The target is the iron-sulfur cluster repair protein YtfE (RIC family) from Nocardiopsis.

Target sequence: MTGRLAGHPATPFSESEHMNDESTAPVPRGQRVEALGDQLVKVHDMLRAELASLRRDLAAGRGASGDGVPFEQQLRKKCLSFCGFLHGHHTAEDERLLPGLAESHPGLAPVLERLTREHSVISRSLDRIQELVESGDPVRVRDDVERFAAEVEAHLDYEERQIVEALNSYGPVVI

Starting nanobody (VHH), numbered sequentially: EVQLVESGGGVVQPGGSLRLSCVASRITVSNSVMAWYRQTPGNQRDWLATIMYLGFTSYADSVKGRFTVSRDNAKNTVYLQMNSLRPEDTALYYCRDIFGRYWGQGTLVTVSS

Backbone model:
């Protein structure tokens, strides 16, 4: 089942008057903007890269620099960095992006509720990983990080499939 | 209840620089998508720059390389640094919270020879 498609669904011009939306006209020369959905994907790719870096260090059993810094300290620093990025991303989504999308696209409500629930699960998983890192059991941390990574990657993939197109129709004109 | 207050506008000669500020209350700029626009008389507001949570930025082609958007999360403030100003940059400049759809009152920039 490929989505419908095709390239030119009808645009709902009547909705755009509230927000100066101009979804049918080509973007004028010299006024290119990056759509919000494409920006979301860039944020997700940064998160994927940070997670992949953490996983590589755990698999190798060593830090990237190979200097006097103990592996556990390097691991703790990477985990805190990643946790901060992911927490900030989900906080912005829960407080601003998802409520705005629910208002403009009411049909997405079940998707947005699922995303919010997944954010809560991920947040608790982050807390657990931080506790394990602080307790100093590198073997246990590695297995937990691998399970967590699969969970996060599935979440990011699902989110992109469900909301990027809606954000792109919302973002190009609003921005 | 949400307020966005722009400041820093003024009169400057071509080639000069100004930094605009947008102080927000009742929202947190670090988890919002904030943008700058400008408006000349008789025209629609033109988008200039956006700063997204986690620090990603984008710019309209007309200002890329001359304008820089940034923020200070501790002061809940967004900035627009404008360099190499030209007479066509003369406009009323607005800050906006994209998702909440709030606008500031604007700050006037006049670039005159």
């Amino acid at each position: 089942m490929t989505g419908r498609l095709a390239g030119h669904p009808a645009t709902p011009f009547s909705e755009s008057e509230h927000m100066n939306d101009e979804s049918t006209a080509p973007v004028p020369r010299g006024q290119r903007v990056e759509a919000l959905g494409d920006q979301l994907v860039k944020v997700h790719d940064m998160l994927r890269a940070e997670l992949a870096s953490l996983r590589r260090d755990l698999a190798a059993g060593r830090g990237a620099s190979g200097d006097g810094v103990p592996f556990e300290q390097q691991l703790r620093k990477k985990c805190l960095s990643f946790c901060g990025f992911l927490h900030g991303h989900h906080t912005a989504e829960d407080e601003r992006l998802l409520p705005g999308l629910a208002e403009s696209h009411p049909g997405l409500a079940p998707v947005l509720e699922r995303l919010t629930r997944e954010h809560s699960v991920i947040s608790r998983s982050l807390d657990r990983i931080q506790e394990l890192v602080e307790s100093g059991d590198p073997v246990r941390v590695r297995d937990d990080v691998e399970r967590f990574a699969a969970e996060v990657e599935a979440h990011l993939d699902y989110e992109e499939r469900q909301i990027v197109e809606a954000l792109n129709s919302y973002g190009p004109v609003v921005i | 209840e949400v307020q966005l207050v722009e400041s820093g506008g003024g009169v400057v000669q071509p080639g000069g620089s100004l930094r605009l500020s947008c102080v927000a209350s009742r929202i947190t700029v670090s988890n919002s998508v904030m943008a700058w626009y400008r408006q000349t008389p008789g025209n629609q507001r033109d988008w200039l720059a956006t700063i997204m949570y986690l620090g990603f930025t984008s710019y309209a082609d007309s200002v890329k390389g001359r304008f820089t958007v940034s923020r200070d999360n501790a002061k809940n403030t967004v900035y627009l640094q404008m360099n190499s100003l030209r007479p066509e940059d003369t406009a009323l400049y607005y800050c906006r919270d994209i998702f909440g759809r709030y606008w500031g009152q604007g700050t006037l920039v006049t670039v005159s020879s």

All structures here are computed, and each effect on binding reflects how a prediction model rates the interface, not a measurement.

The first variant combines p.Ile27Tyr and p.Asn31Ile in CDR1 with p.Met52Phe in CDR2. Binder Ile27 grazes target Arg96, Asn31 rests on target Ala92 and hydrogen-bonds to Glu95, and Met52 lies against target Gln39. The variant scores above the starting design and becomes the parent sequence. In a shifted pose, Phe52 spans target Leu36, Gln39, Leu40 and Val43, Ile31 meets target Ala92 and Glu95, and Tyr27 has no stable partner. Binder Tyr53 also gains a hydrogen bond to target His89. An aromatic ring plausibly suits the largely nonpolar helix face under position 52, but no single change can take the credit.

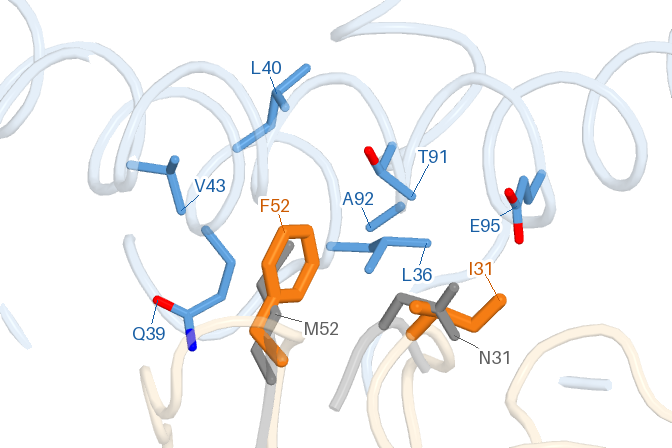
Changes p.Met52Phe and p.Asn31Ile near target Leu36, Gln39, Leu40, Val43, Ala92 and Glu95, with old side chains gray, new ones orange and target residues blue. Only one of the repeated predictions is pictured each time, with dashes for its possible hydrogen bonds; the text follows the consensus of the predictions, so the two can differ.

Next come p.Leu54Ile, p.Tyr59Phe and p.Asp97Ser together. In CDR2, Leu54 touches target Phe85, Gly88 and His89 while Tyr59 brushes target Glu34; in CDR3, Asp97 forms a salt bridge with target Arg96. The combination comes out far behind in the prediction and is dropped. The model cannot place it reliably. Losing the charge pair is a plausible cause, though the other changes may contribute.

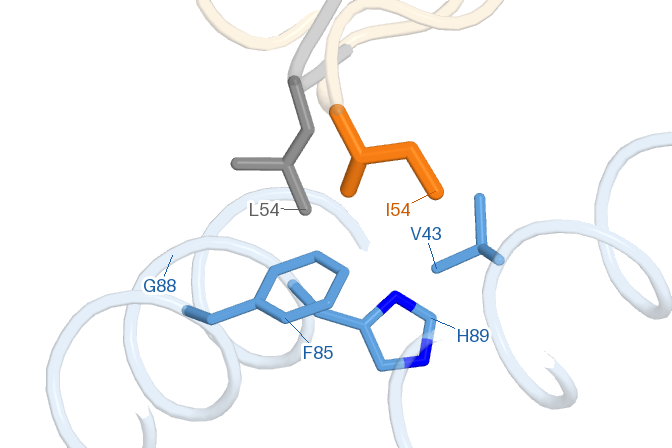
Change p.Leu54Ile, overlaid on the parent pose, beside target Val43, Phe85, Gly88 and His89.

In CDR2, p.Tyr53Met replaces a residue that hydrogen-bonds to target His89 and leans on both His89 and Ala92. It is predicted to be very harmful, so tyrosine stays. No dependable pose emerges, perhaps because methionine offers neither the rigid ring nor the hydroxyl.

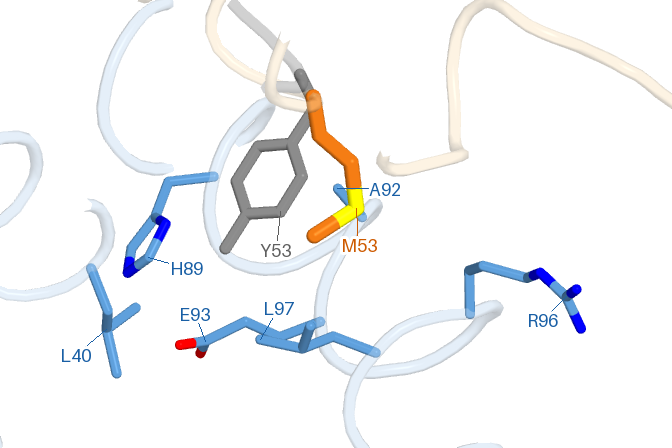
Change p.Tyr53Met, overlaid on the parent pose, near target His89, Ala92 and Leu97.

With p.Phe99Tyr, a hydroxyl is added to the CDR3 ring that sits against target Leu97, Gly100 and Tyr170. This variant scores far below the parent sequence and is discarded. Its placement is uncertain, but this mostly nonpolar site may lack room or a partner for the hydroxyl.

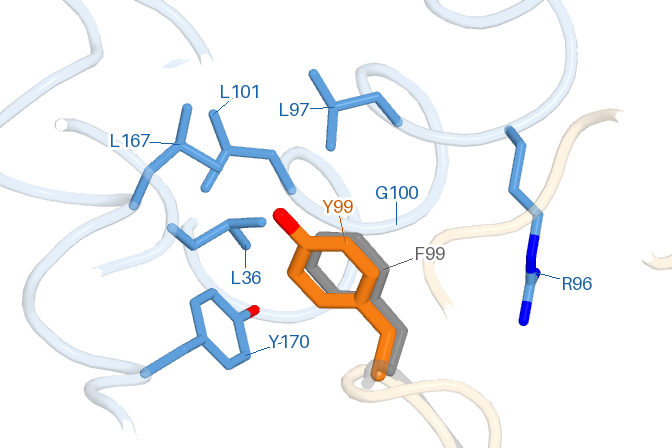
Target Leu36, Leu97, Gly100, Leu167 and Tyr170 around p.Phe99Tyr, overlaid on the parent pose.

The neighboring change p.Ile98Leu alters a CDR3 residue in only light contact with target Leu36 and Tyr170. It comes out behind in the prediction and is not kept. The model settles on no clear pose, and the light original contacts do not explain the loss.

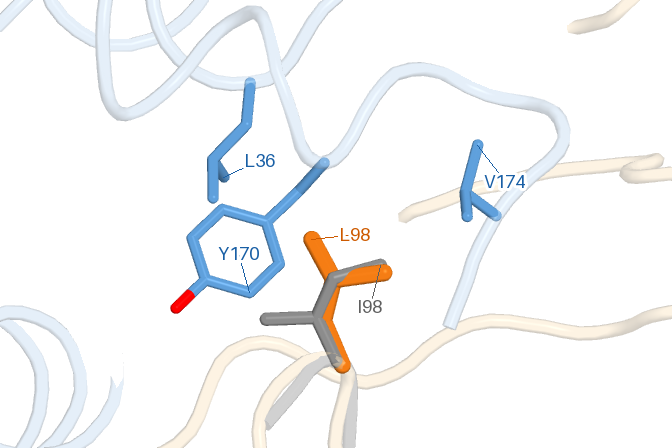
Change p.Ile98Leu, overlaid on the parent pose, with target Leu36, Tyr170 and Val174.

In CDR1, p.Val33Glu replaces a binder valine that rests against target Leu36. The change is predicted to be strongly harmful, and valine remains. No reliable complex results, probably because a charge is costly to bury against leucine.

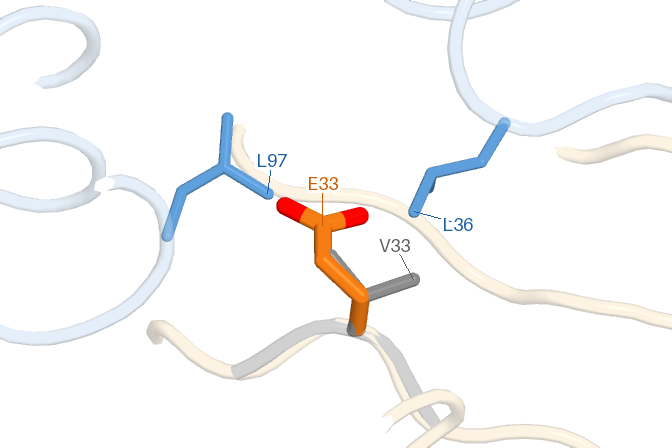
Binder change p.Val33Glu, overlaid on the parent pose, facing target Leu36 and Leu97.

The change p.Ser58Ile affects a CDR2 serine that touches target Glu34 and hydrogen-bonds to Gln39. The variant scores far below the parent sequence and is set aside. Its binding mode is unresolved. An isoleucine side chain cannot hydrogen-bond, which likely matters at this polar spot.

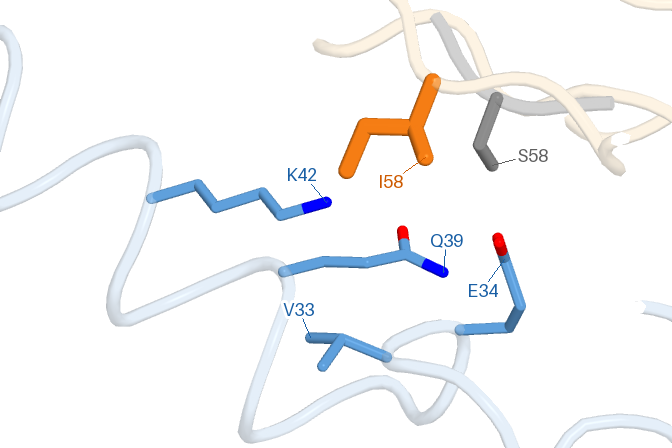
Change p.Ser58Ile with target Val33, Glu34, Gln39 and Lys42.

With p.Phe52Ser, a small polar residue replaces the CDR2 ring covering target Leu36, Gln39, Leu40 and Val43. The prediction puts it far behind, so phenylalanine stays. There is no trustworthy pose; serine presumably leaves the hydrophobic patch uncovered.

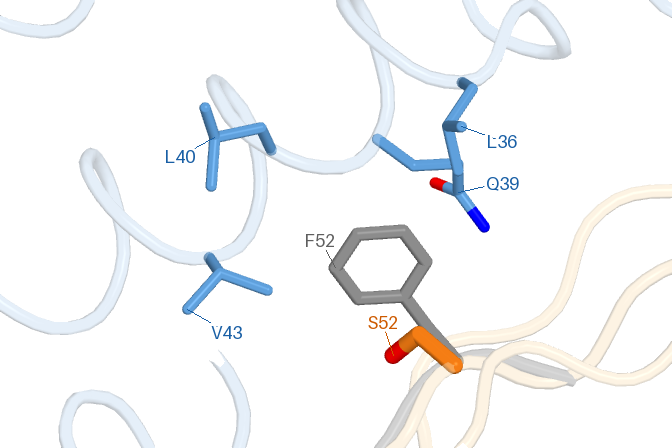
Target Leu36, Gln39, Leu40 and Val43 beside p.Phe52Ser, overlaid on the parent pose.

Also in CDR2, p.Phe56Pro replaces a ring lying on target Val43 and Met46. This variant scores far above the parent sequence and takes its place. The pose shifts: Pro56 meets target Gln39, Lys42 and Val43, binder Phe52 reaches target Leu97, and binder Ser58 no longer packs against target Glu34. Proline may stiffen the loop in a useful shape, or its compactness may let the binder seat better on the helix.

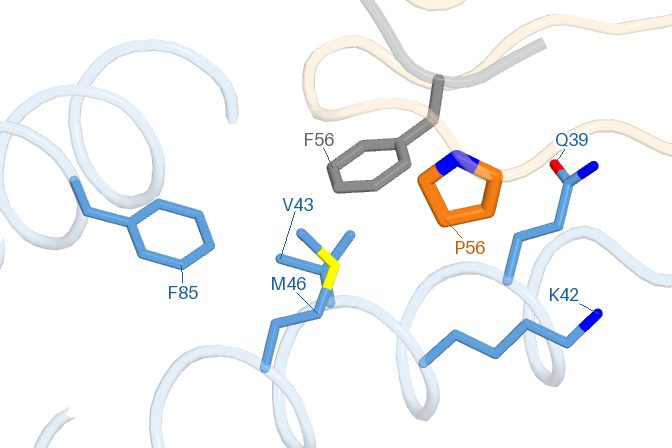
Change p.Phe56Pro with target Gln39, Lys42, Val43 and Met46.

The change p.Ser58Asn replaces a serine that now hydrogen-bonds to target Gln39 and the backbone of Glu34. It is predicted to be helpful and joins the parent sequence. Asn58 keeps only the backbone bond, binder Pro56 loses target Gln39, and binder Arg101 gains contact with target Ile175. Unlike isoleucine, asparagine preserves the polar character this spot seems to need, although its own contacts do not explain the advantage over serine.

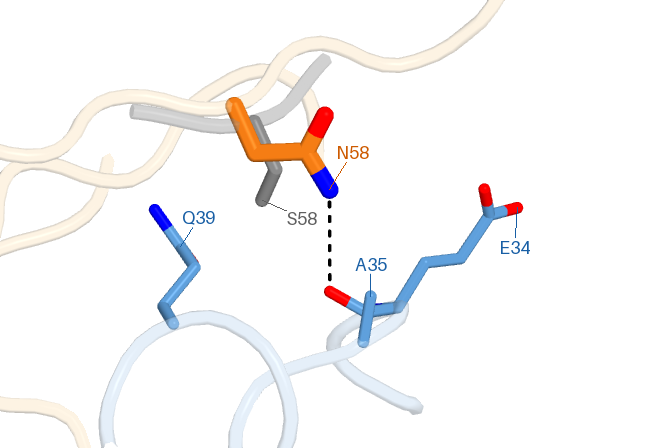
Target Glu34, Ala35 and Gln39 beside p.Ser58Asn.

Now p.Leu54Ile is tried alone, where the binder's leucine touches target Val43, Phe85 and His89. It comes out far behind in the prediction and is dropped. Ile54 contacts target Phe85, Gly88 and His89, and the pose moves. Binder Trp47 loses its backbone hydrogen bond with target Gly30, while binder Ile98 and Arg101 part from target Tyr170 and Ile175, respectively. Branching close to the backbone may fit this loop poorly and displace the whole binder.

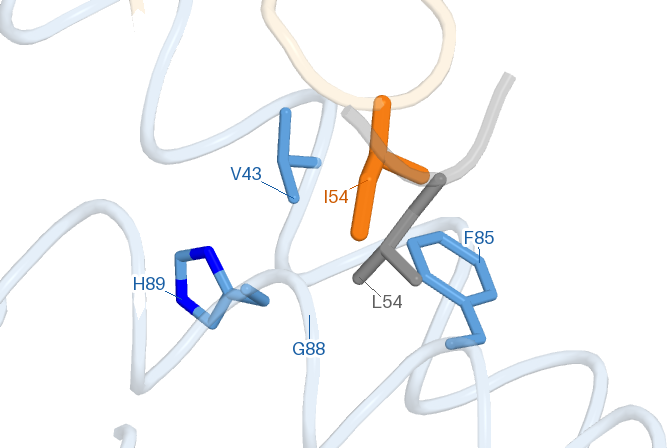
Change p.Leu54Ile with target Val43, Phe85, Gly88 and His89.

Another variant joins p.Tyr27Ile, p.Arg96Trp and p.Phe99Gln. Binder Tyr27 now lies against target Arg96 and hydrogen-bonds to it, while the binder's own Arg96, in CDR3, touches target Pro172. Binder Phe99 nestles among target Leu36, Arg96, Leu97, Gly100, Leu167 and Tyr170. The set scores far below the parent sequence and is discarded. In an altered pose, Ile27 touches target Arg96 without the hydrogen bond, Trp96 finds no lasting partner, and Gln99 keeps only target Arg96 and Leu97. Framework contacts with target Gly30, Gln31 and Glu34 also disappear. Reduced hydrophobic packing at position 99 is a likely contributor, but it is not isolated here.

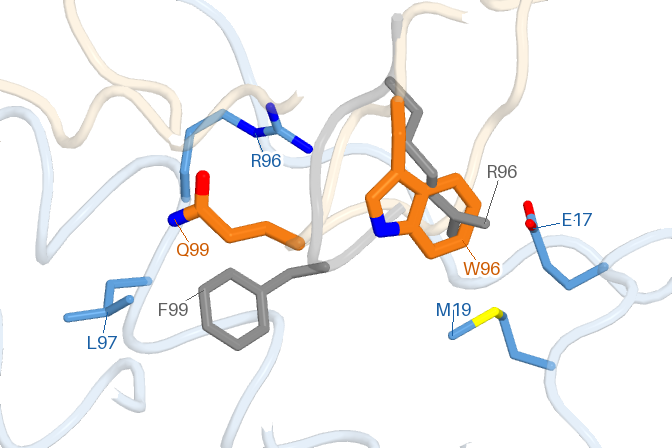
Changes p.Phe99Gln and p.Arg96Trp, with the parent overlaid on the new pose, near target Glu17, Met19, Arg96 and Leu97.

The changes p.Thr28Tyr, p.Tyr53Ile and p.Arg96Phe also come together. Thr28 in CDR1 skims target Arg96, binder Tyr53 engages target His89 and Ala92, and binder Arg96 meets target Pro172. The combination is predicted to be very harmful, and none of it is kept. The model finds no convincing placement. Losing the Tyr53 ring and hydrogen bond could suffice, as the methionine variant suggests, though the effects cannot be separated.

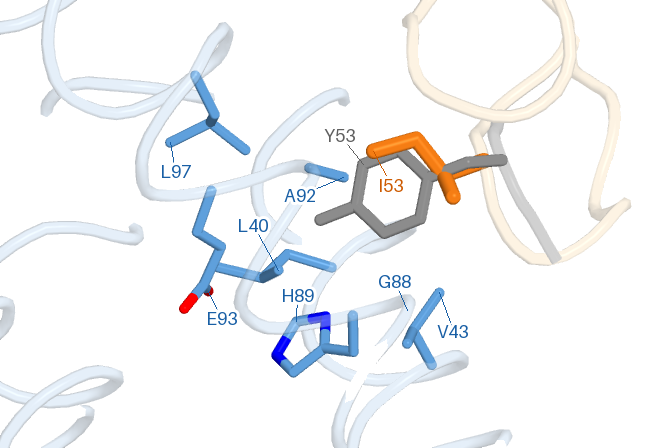
Change p.Tyr53Ile, overlaid on the parent pose, near target His89, Ala92 and Leu97.

At the end of CDR3, p.Tyr102Ile changes a residue with no persistent target contact. It is predicted to be harmless but no clear gain, so the parent sequence stands. Ile102 likewise has no partner, which probably explains the tolerance. Elsewhere some contacts come and go: binder Tyr53 gains target Leu97, for example, while binder Phe99 loses target Leu36 and Arg96.

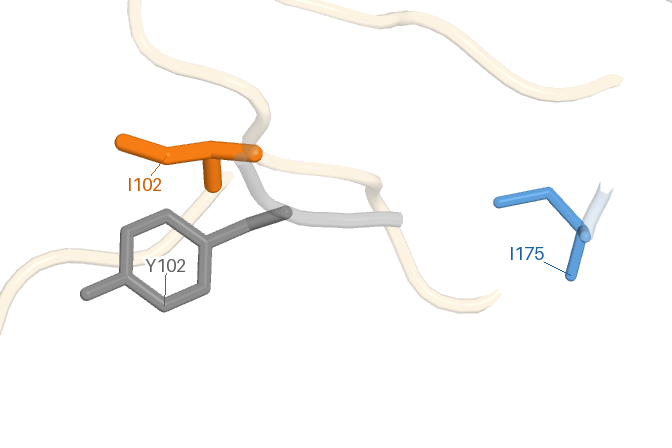
Change p.Tyr102Ile with target Ile175.

With p.Leu54Phe, a ring replaces the CDR2 leucine on target Val43, Phe85 and His89. The variant scores about level with the parent sequence, which is retained. Phe54 touches target Phe85, Gly88 and His89, and binder Gln44 loses its hydrogen bond to target Gln31. Isoleucine has the same local partners yet fares much worse, so side-chain shape seems to matter more here than contact with target Val43.

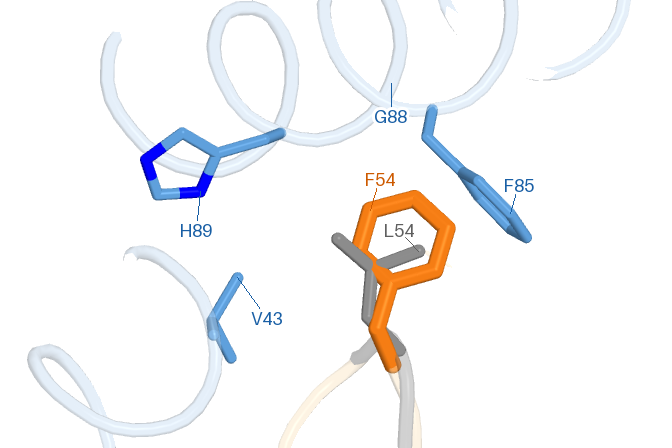
Target Val43, Phe85, Gly88 and His89 around p.Leu54Phe.

The change p.Tyr53Thr shortens the CDR2 residue that hydrogen-bonds to target His89 and rests against it and Ala92. The prediction places it far behind, and tyrosine is kept. The pose cannot be established. Threonine has a hydroxyl, but probably lacks the reach and flat surface that tyrosine provides.

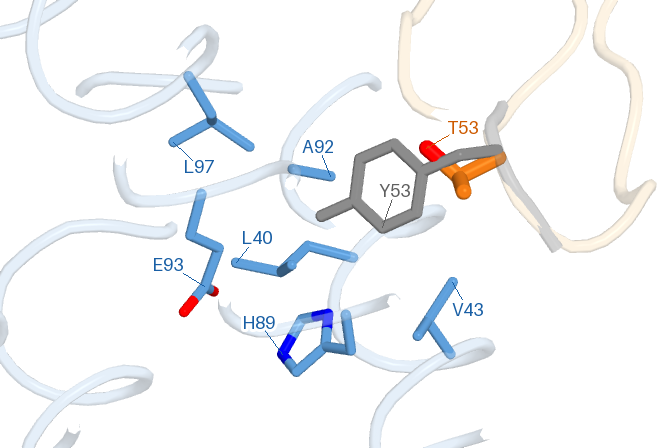
Change p.Tyr53Thr, overlaid on the parent pose, near target His89, Ala92 and Leu97.

The best design overall carries p.Ile27Tyr, p.Asn31Ile, p.Met52Phe, p.Phe56Pro and p.Ser58Asn. It comes out far ahead of the starting nanobody in the prediction, with a confidently modelled interface.

Final sequence: EVQLVESGGGVVQPGGSLRLSCVASRYTVSISVMAWYRQTPGNQRDWLATIFYLGPTNYADSVKGRFTVSRDNAKNTVYLQMNSLRPEDTALYYCRDIFGRYWGQGTLVTVSS

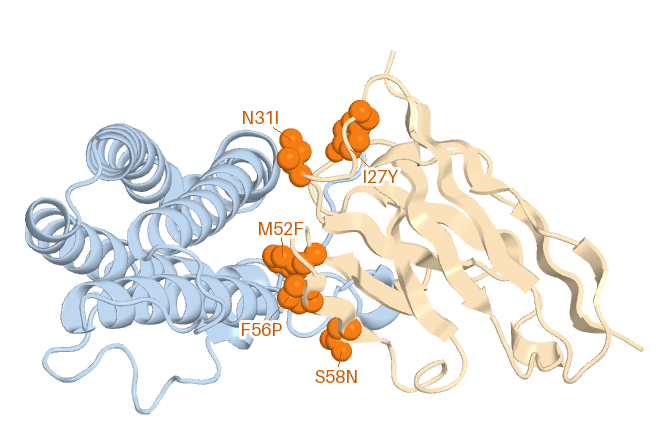
The whole final complex, with the target pale blue, the binder pale orange and side chains that differ from the start as orange spheres.

The predictions favor a binder that covers the target's helices with hydrophobic side chains from CDR2 and CDR3. Phenylalanine suits binder position 52, over target Leu36, Leu40 and Val43, and position 99, against target Leu97, Leu167 and Tyr170. Position 53 favors tyrosine, hydrogen-bonded to target His89. Position 54 accepts leucine or phenylalanine beside target Phe85, and proline at 56 gives the largest predicted gain from a single change.

Polar contacts surround this core. Binder Asn58 bonds to the backbone of target Glu34, binder Tyr27, Ser32 and Asp97 engage target Arg96, and binder Arg101 pairs with target Glu103. At the edges, binder Ile31 lies on the helix around target Ala92, and framework Tyr37, Gln44 and Trp47 meet the target stretch from Gly30 to Glu34.

On the binder, the predictions disfavor glutamate at 33, serine at 52, nonaromatic replacements at 53, isoleucine at 54 or 58, leucine at 98 and an added hydroxyl at 99. Even conservative-looking swaps can carry a large predicted cost at this interface.